A tryptophan on one of the target's helices lay among the loops of an antibody Fv, touched by heavy and light chain alike. The target was a co-chaperone DjlA N-terminal domain-containing protein from Bacteroidota. All structures and outcomes described here were predictions of a structural model, plausible but never verified by measurement.

Target sequence: MYTNVVNNQDQALCHLFFHCCLEDNQFTEAEMDNLSGKLVTLGLQPKVHIKDELISYRSYKPSITSENEKAYLAWLIQLIRPVNELALYSYCVELCISDPTLDAREASFLSLLAEILDIRPDIAMIIEKLMAQRKTVELQKVF

Starting antibody: VH: EVQLVESGGGLVQPGGSLRLSCAASEFTISDHAMSWVRQAPGKGLEWVSVIISVGVTNYADSVKGRFTISRDSSKNTLYLQMNSLRAEDTAVYYCARNLIPGAFEYWGQGTLVTVSS VL: DIQMTQPPSPLFASVGDRVTITCRASQSIRIWLAWYQQKPGKAPKLLIYKADTLHSGVPSRFSGSGSETEFTLTISSLQPDDFATYYCQQDNDFPLTFGQGTKVEIK

A model of the two together, with the target as the first chain:
Amino acid sequence: MYTNVVNNQDQALCHLFFHCCLEDNQFTEAEMDNLSGKLVTLGLQPKVHIKDELISYRSYKPSITSENEKAYLAWLIQLIRPVNELALYSYCVELCISDPTLDAREASFLSLLAEILDIRPDIAMIIEKLMAQRKTVELQKVF
Amino acid sequence: EVQLVESGGGLVQPGGSLRLSCAASEFTISDHAMSWVRQAPGKGLEWVSVIISVGVTNYADSVKGRFTISRDSSKNTLYLQMNSLRAEDTAVYYCARNLIPGAFEYWGQGTLVTVSS
Amino acid sequence: DIQMTQPPSPLFASVGDRVTITCRASQSIRIWLAWYQQKPGKAPKLLIYKADTLHSGVPSRFSGSGSETEFTLTISSLQPDDFATYYCQQDNDFPLTFGQGTKVEIK
């Protein structure tokens, strides 16, 4: 049960980012180092050990279904208590995008997240487009 | 004005069960995070349980597996089902509305639970 | 679990005194600290949340400060109504935890 292991802002941010990244792909060492560096830059407290948190996330991830995902995300967001919700959403979109396009599952997850964050749909779509364009530049080195 | 009124406290034997109620007025309880907080006689405060607006619950380790927080939106009432009661569960139990699932903004008057043989 | 430590009770003071109550967290809780006042036979009353934000209806003689692990509640000029027990509480982590309380008594 995720409420047993995710109990503060730092864990909640960490697990939210895992949820953005972890469809069915394994993390490589490089992917883990990159995510860890991003979380530390965002102020992850030293007491939160990212590799231990990933083990915890994987232990409960199979219990997250389409029927309960909104409740799960609401638990994480109430721990984060964001005042910069557009920024948080943009980080989540960036992590979901492995190429410039979003698949149906990613689109559904981001729609739930935008709803919980009370982000207007037109603003959410602009952020998604922005992050997709940034990813395209990153991959192709062309503006 | 926001009001929270607890009821259902009383004397119970160890191993027994009790259900506390908290009637809310001037707000809809399912729109907020709600908690139970207890205070043993002459002691400090201890958070017991929370239910957030979407229905997710969490518990203090001392009560996990024995206590269940719930609500009934049609009655605007919060509940605490307490099973397998122990002497150390003796306390005044307060119903509280959380401010951003954290600080406790509004409190009821409390209801006394005494667990004694 | 995060332990919250307050000074031993009681704290003796006179009406008009500036009273300072401290609270220490066993680890960083950023700004996620609340203060409560409790009188005998009554429920606690929220005074301050987010370390320094005065709750609605609380007199301006109450103020809070601090961050990370060290926090203070200040009563700038103690009034007769202020003799009570004061609790700090962190809301950074579940389980939510309280200090043991500091009772302010008449000198």

Binder residues carry H: or L: for the heavy or light chain, target residues have no prefix, and numbering is sequential along each chain. The tryptophan, W75, initially met H:I52, H:V56 and H:N58 of CDR-H2 and L:F94 of CDR-L3. The light chain also faced a polar stretch from N7 to D10, along with K47 and R81. Each variant was built on and compared with the template, the best design so far.

The first variant was H:I52T + H:T57I + L:R30Y + L:F94L. H:I52 had rested on W75, H:T57 had grazed T3, L:R30 in CDR-L1 had formed a salt bridge with D10, and L:F94 had lain against N7, W75 and L79. The change seemed to hurt predicted binding badly. No reliable pose emerged, so thinner cover for W75 was only a possible cause.

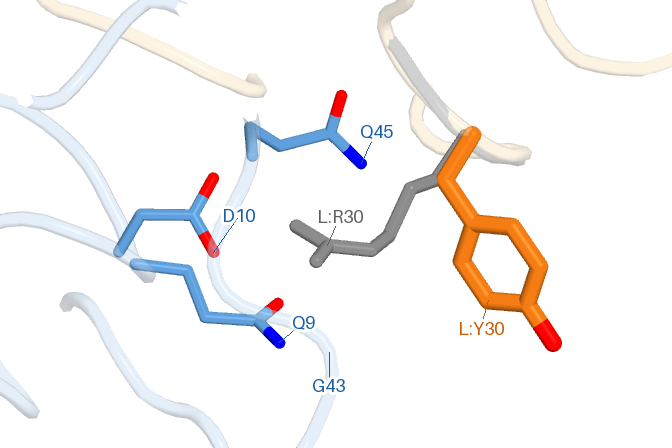
L:R30Y is laid onto the template's pose near Q9, D10, G43 and Q45, with the old side chain gray, the new one orange and target residues blue. Here and below, any dashes link polar atoms that lie close in one sampled model; the discussion ignores those that don't recur across predictions.

In L:R30N + L:N92H, the outgoing arginine had engaged D10, Q45 and the G43 backbone, while L:N92 in CDR-L3 had only skimmed the target. After these edits, the binder was predicted to hold on about as tightly as the template, which was retained. L:N30 made no lasting contact, and L:H92 leaned on N8. Either the salt bridge was dispensable or the histidine offset its loss.

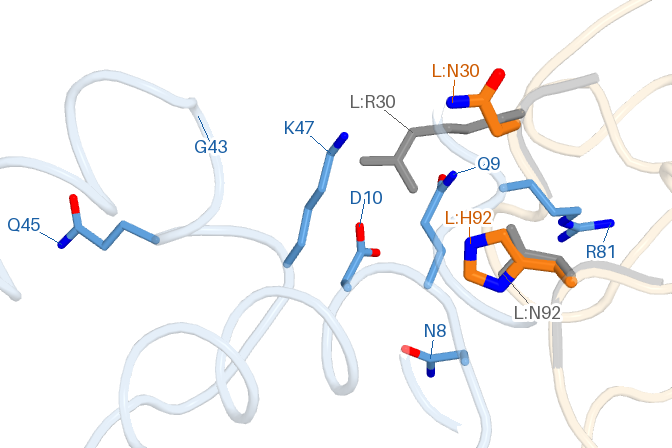
L:R30N and L:N92H are shown with N8, Q9, D10, Q45 and K47.

H:V56L + L:R30K + L:D91N + L:N92Y revisited those light-chain positions and also replaced H:V56, which had touched A71 and W75, and L:D91, the salt-bridge partner of R81. In a word, the prediction was worse. H:L56 additionally reached Y2 and T3, L:K30 still paired with D10, and L:Y92 hydrogen-bonded to D10 and Q45. However, neutral L:N91 kept only its backbone bond to R81, and hydrogen bonds from L:W32 to Q9 and L:D93 to N8 disappeared. These losses may have outweighed the gains.

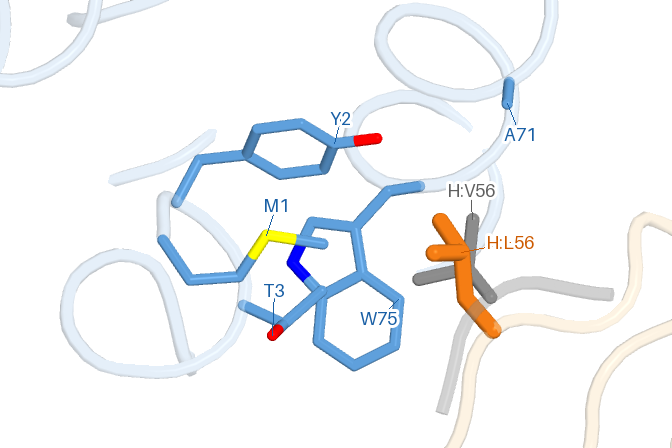
H:V56L is shown with Y2, T3, A71 and W75.

L:R30G + L:F94L replaced the arginine facing D10 and the ring against N7, W75 and L79. With this pair, modelled binding came out weaker than for the template. L:G30 had no stable partner, whereas L:L94 kept the phenylalanine's neighbours. Because losing the arginine's contacts had been tolerated before, leucine's smaller surface or glycine's flexibility was a likelier cause.

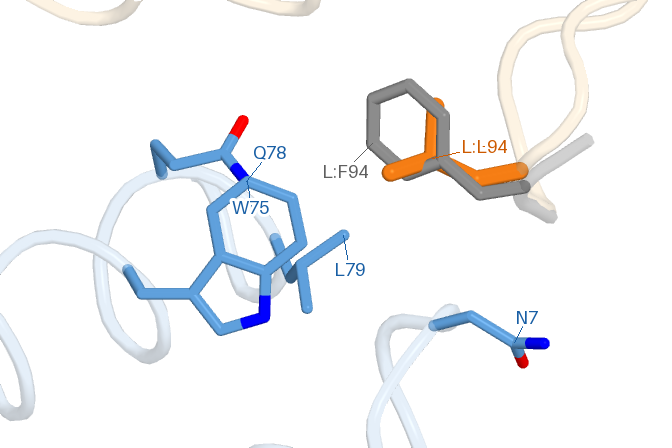
L:F94L is shown with N7, W75, Q78 and L79.

H:N58K + L:R30V + L:F94N altered the same light-chain residues together with H:N58, which had bonded to N7 and touched W75. The substitutions reduced predicted affinity. H:K58 kept those contacts and bonded to the T3 backbone, but L:N94 engaged only N7, leaving W75 and L79. A small amide was probably a poor replacement for a ring on that hydrophobic surface.

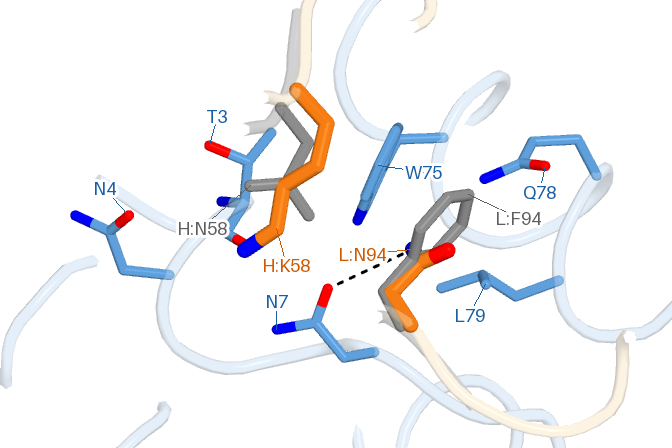
H:N58K and L:F94N are shown with T3, N7, W75 and L79.

Next came H:N58F + L:S28G + L:D91S + L:N92D. H:N58 had contacted N7 and W75 and L:D91 had held R81, while L:S28 and L:N92 were peripheral. Under these edits, computed binding was far worse. The complex could not be placed with confidence, although removing the acid from R81 and enlarging position H:58 were both plausible liabilities.

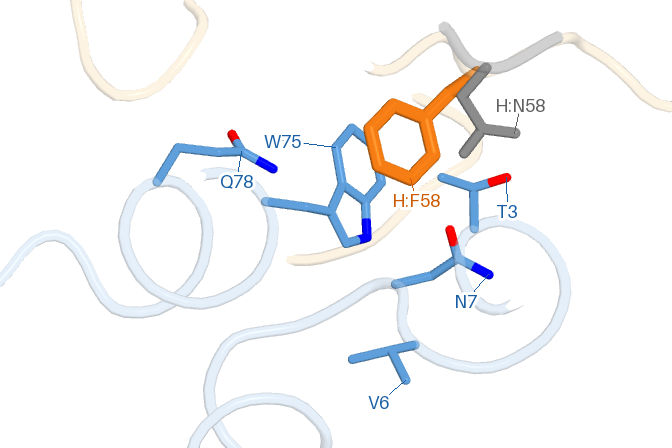
H:N58F is laid onto the template's pose near T3, N7 and W75.

H:V56F + L:D93E enlarged the valine on A71 and W75 and lengthened an aspartate that had bonded to N8 and paired with K47. In the model, the change seemed to do great harm. There was no dependable structure to inspect. Since charge was preserved, added bulk at either site may have been responsible.

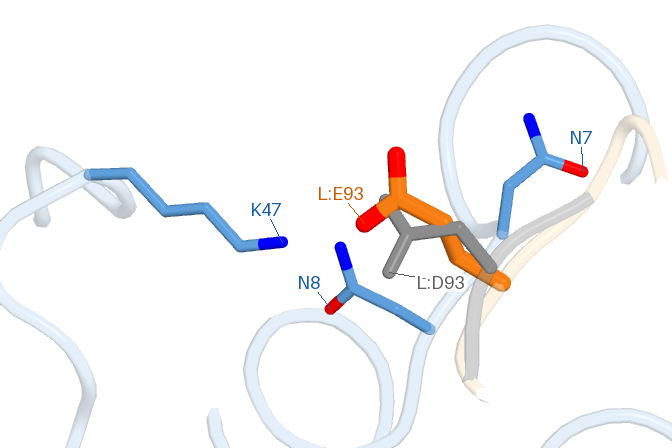
L:D93E is laid onto the template's pose near N7, N8 and K47.

H:A33I + H:P101H involved CDR-H1, where H:A33 had no regular partner, and CDR-H3, where H:P101 had brushed Q78. After these edits, the binder was expected to hold the target more tightly, and the variant became the template. H:H101 settled against R81, H:I33 just reached Q78, and the unchanged H:I52 now pressed on Q78 too. The larger side chains probably filled space left open at the interface.

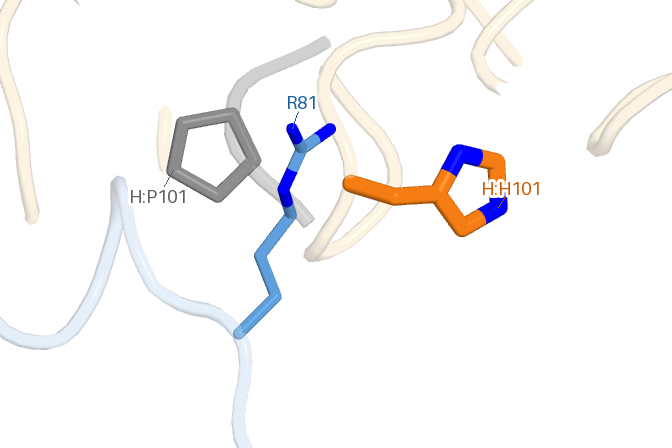
H:P101H is shown beside R81, with the old binder laid onto the new pose.

H:V54I + H:T57K + L:W32F followed. H:V54 had sat on A71 and A74, H:T57 had grazed T3, and L:W32 had bonded to Q9 while lying against R81. The prediction, in short, was much worse, and the pose was uncertain. Phenylalanine lacks tryptophan's hydrogen-bond donor, and isoleucine may have crowded the target's alanines, but neither effect was isolated.

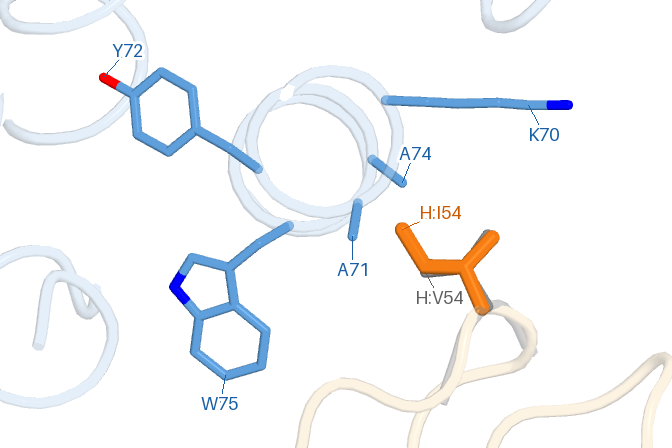
H:V54I is laid onto the template's pose near A71, A74 and W75.

In H:N58Y + H:H101S + L:R30I + L:D91E, the outgoing H:N58 had contacted T3, N7 and W75, L:R30 had paired with D10, and H:H101 and L:D91 had both held R81. With these edits, predicted binding came out far weaker than for the template. No trustworthy pose was found. Disturbing the partners of R81 could have been costly, as could another ring at H:58.

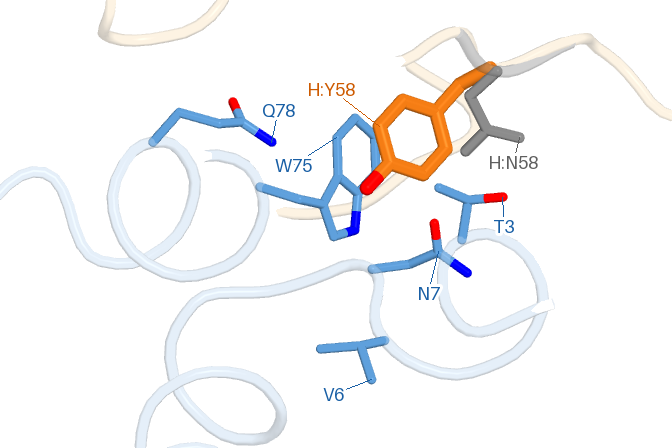
H:N58Y is laid onto the template's pose near T3, N7 and W75.

The next variant was H:I100Q + L:R30Y + L:I31D + L:D93S. H:I100 had skimmed Q78 and R81, L:R30 had engaged D10, G43 and Q45, L:I31 had no stable contact, and L:D93 had bonded to N8. The substitutions enhanced predicted affinity and were all carried forward. H:Q100 lay against R81, and L:Y30 spread over Q9, D10 and K47, hydrogen-bonding to D10 and K47. L:D31 stayed unengaged, and L:S93 only brushed N7 and N8. Tyrosine's ring and hydroxyl plausibly suited this patch of mixed charge, suggesting that the first variant had suffered from its other edits.

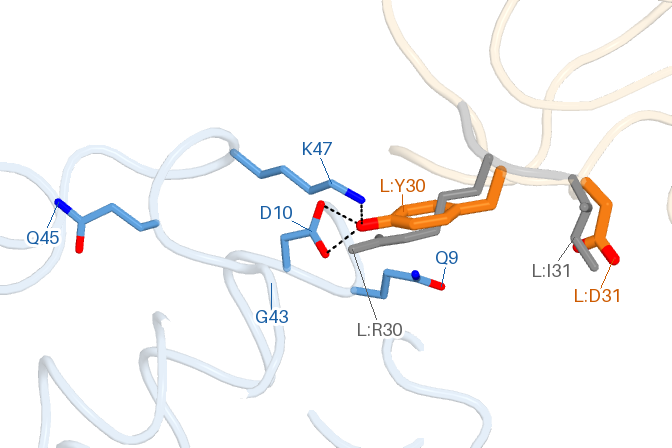
L:R30Y and L:I31D are shown with Q9, D10, Q45 and K47.

H:H101I + H:F104Y + L:L96F replaced the histidine that by then both touched and hydrogen-bonded to R81, plus residues with no lasting target contact. Under these edits, modelled binding was better, and the variant became the template. H:I101 spanned Q78 and R81, H:I33 closed on Q78, and L:S93 bonded to N8, although H:N58 lost its hydrogen bonds and H:I52 left Q78. Isoleucine may have fitted the aliphatic parts of Q78 and R81 well. H:Y104 and L:F96 remained unengaged, so any contribution from them was presumably indirect.

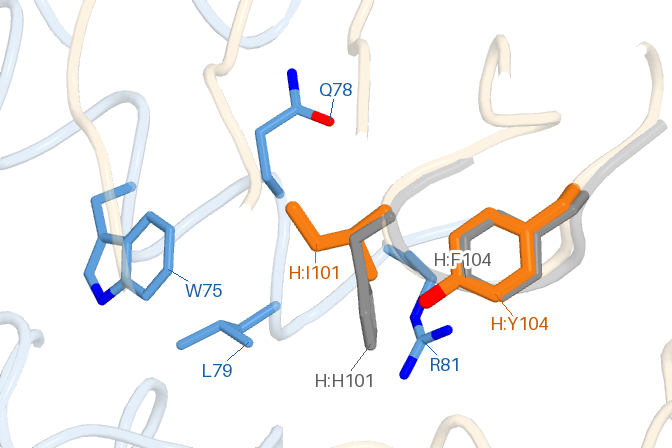
H:H101I and H:F104Y are shown with W75, Q78, L79 and R81.

H:I101V + L:Y30W + L:N92H + L:F94Y changed the isoleucine on Q78 and R81, the tyrosine bonded to D10 and K47, the peripheral L:N92, and the ring on N7, W75 and L79. The change seemed to hurt computed binding severely. H:V101 and L:Y94 kept their predecessors' partners and L:H92 touched N8, but L:W30 merely rested on K47. H:I33 also left Q78, and H:Q100 left R81. Losing tyrosine's hydrogen bonds and loosening the heavy-chain packing probably both mattered.

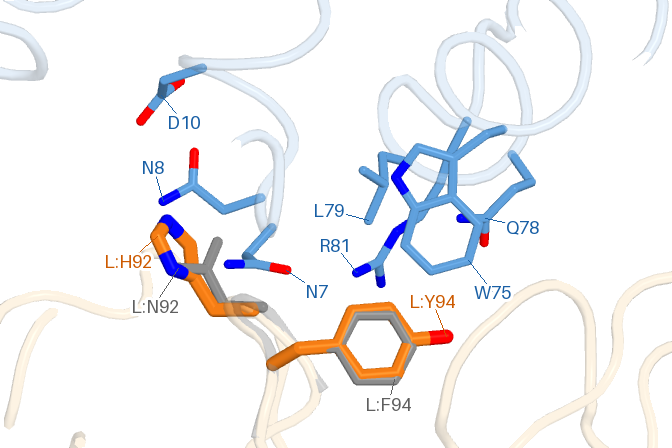
L:N92H and L:F94Y are shown with N7, N8, W75 and L79.

L:W32A + L:N92V removed the indole linking Q9 and R81 and the asparagine that had lightly touched both. Afterward, the binder was predicted to hold on more loosely than the template. L:V92 met Q9, but L:A32 scarcely reached R81, H:I101 lost R81, and L:S93 lost its bond to N8. The large ring had likely supported neighbouring contacts as well as its own.

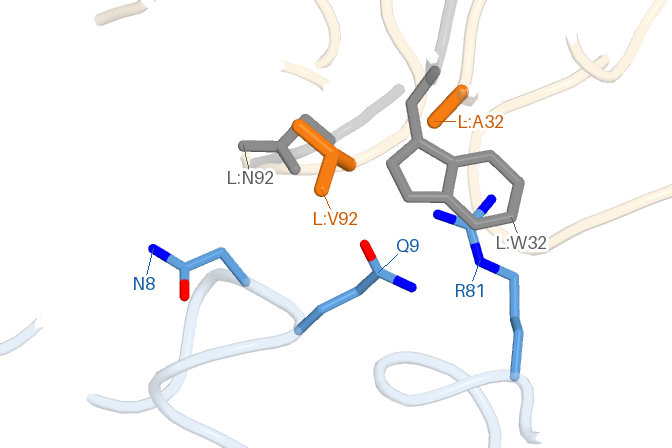
L:W32A and L:N92V are shown with N8, Q9 and R81.

In H:N58W + L:Y30F + L:S93Y, the old H:N58 had touched W75, L:Y30 had bonded to D10 and K47, and L:S93 to N8. Summed up briefly, the prediction was far worse. Without a credible pose, contacts could not explain it, though the missing hydroxyl at L:30 and the added bulk elsewhere were reasonable suspects.

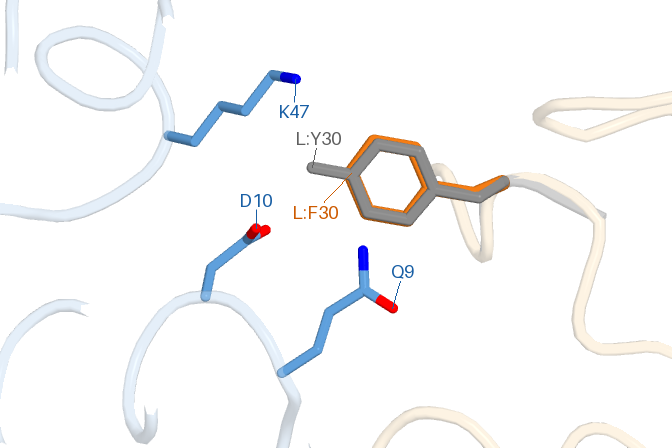
L:Y30F is laid onto the template's pose near Q9, D10 and K47.

The best design therefore carried H:A33I + H:I100Q + H:P101I + H:F104Y + L:R30Y + L:I31D + L:D93S + L:L96F. Its interface was modelled with confidence, and its predicted binding was far better than that of the starting antibody.

Final antibody: VH: EVQLVESGGGLVQPGGSLRLSCAASEFTISDHIMSWVRQAPGKGLEWVSVIISVGVTNYADSVKGRFTISRDSSKNTLYLQMNSLRAEDTAVYYCARNLQIGAYEYWGQGTLVTVSS VL: DIQMTQPPSPLFASVGDRVTITCRASQSIYDWLAWYQQKPGKAPKLLIYKADTLHSGVPSRFSGSGSETEFTLTISSLQPDDFATYYCQQDNSFPFTFGQGTKVEIK

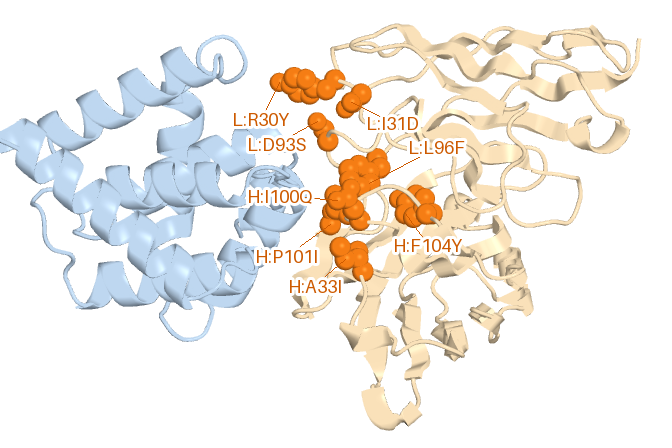
The final complex is shown with the target pale blue, the binder pale orange and side chains that differ from the start as orange spheres.

The predictions favored hydrophobic cover for the target's helical surface: compact aliphatic residues at H:52, H:54 and H:56 over A71, A74 and W75, and phenylalanine at L:94 against W75 and L79, with its backbone bonded to N7. Around Q78 and R81, they favored aspartate at L:91 for the salt bridge, tryptophan at L:32, glutamine at H:100, and isoleucines at H:33 and H:101. On the polar side, they favored tyrosine at L:30, bonding to D10 and K47, and a small hydrogen-bonding residue at L:93 beside N8.

The predictions disfavored variants with aromatic residues at H:56 or H:58, larger residues at L:93, or replacements for L:W32, L:D91 or L:F94. Because every variant combined several edits, these preferences remained inferences, with no single edit shown to be responsible.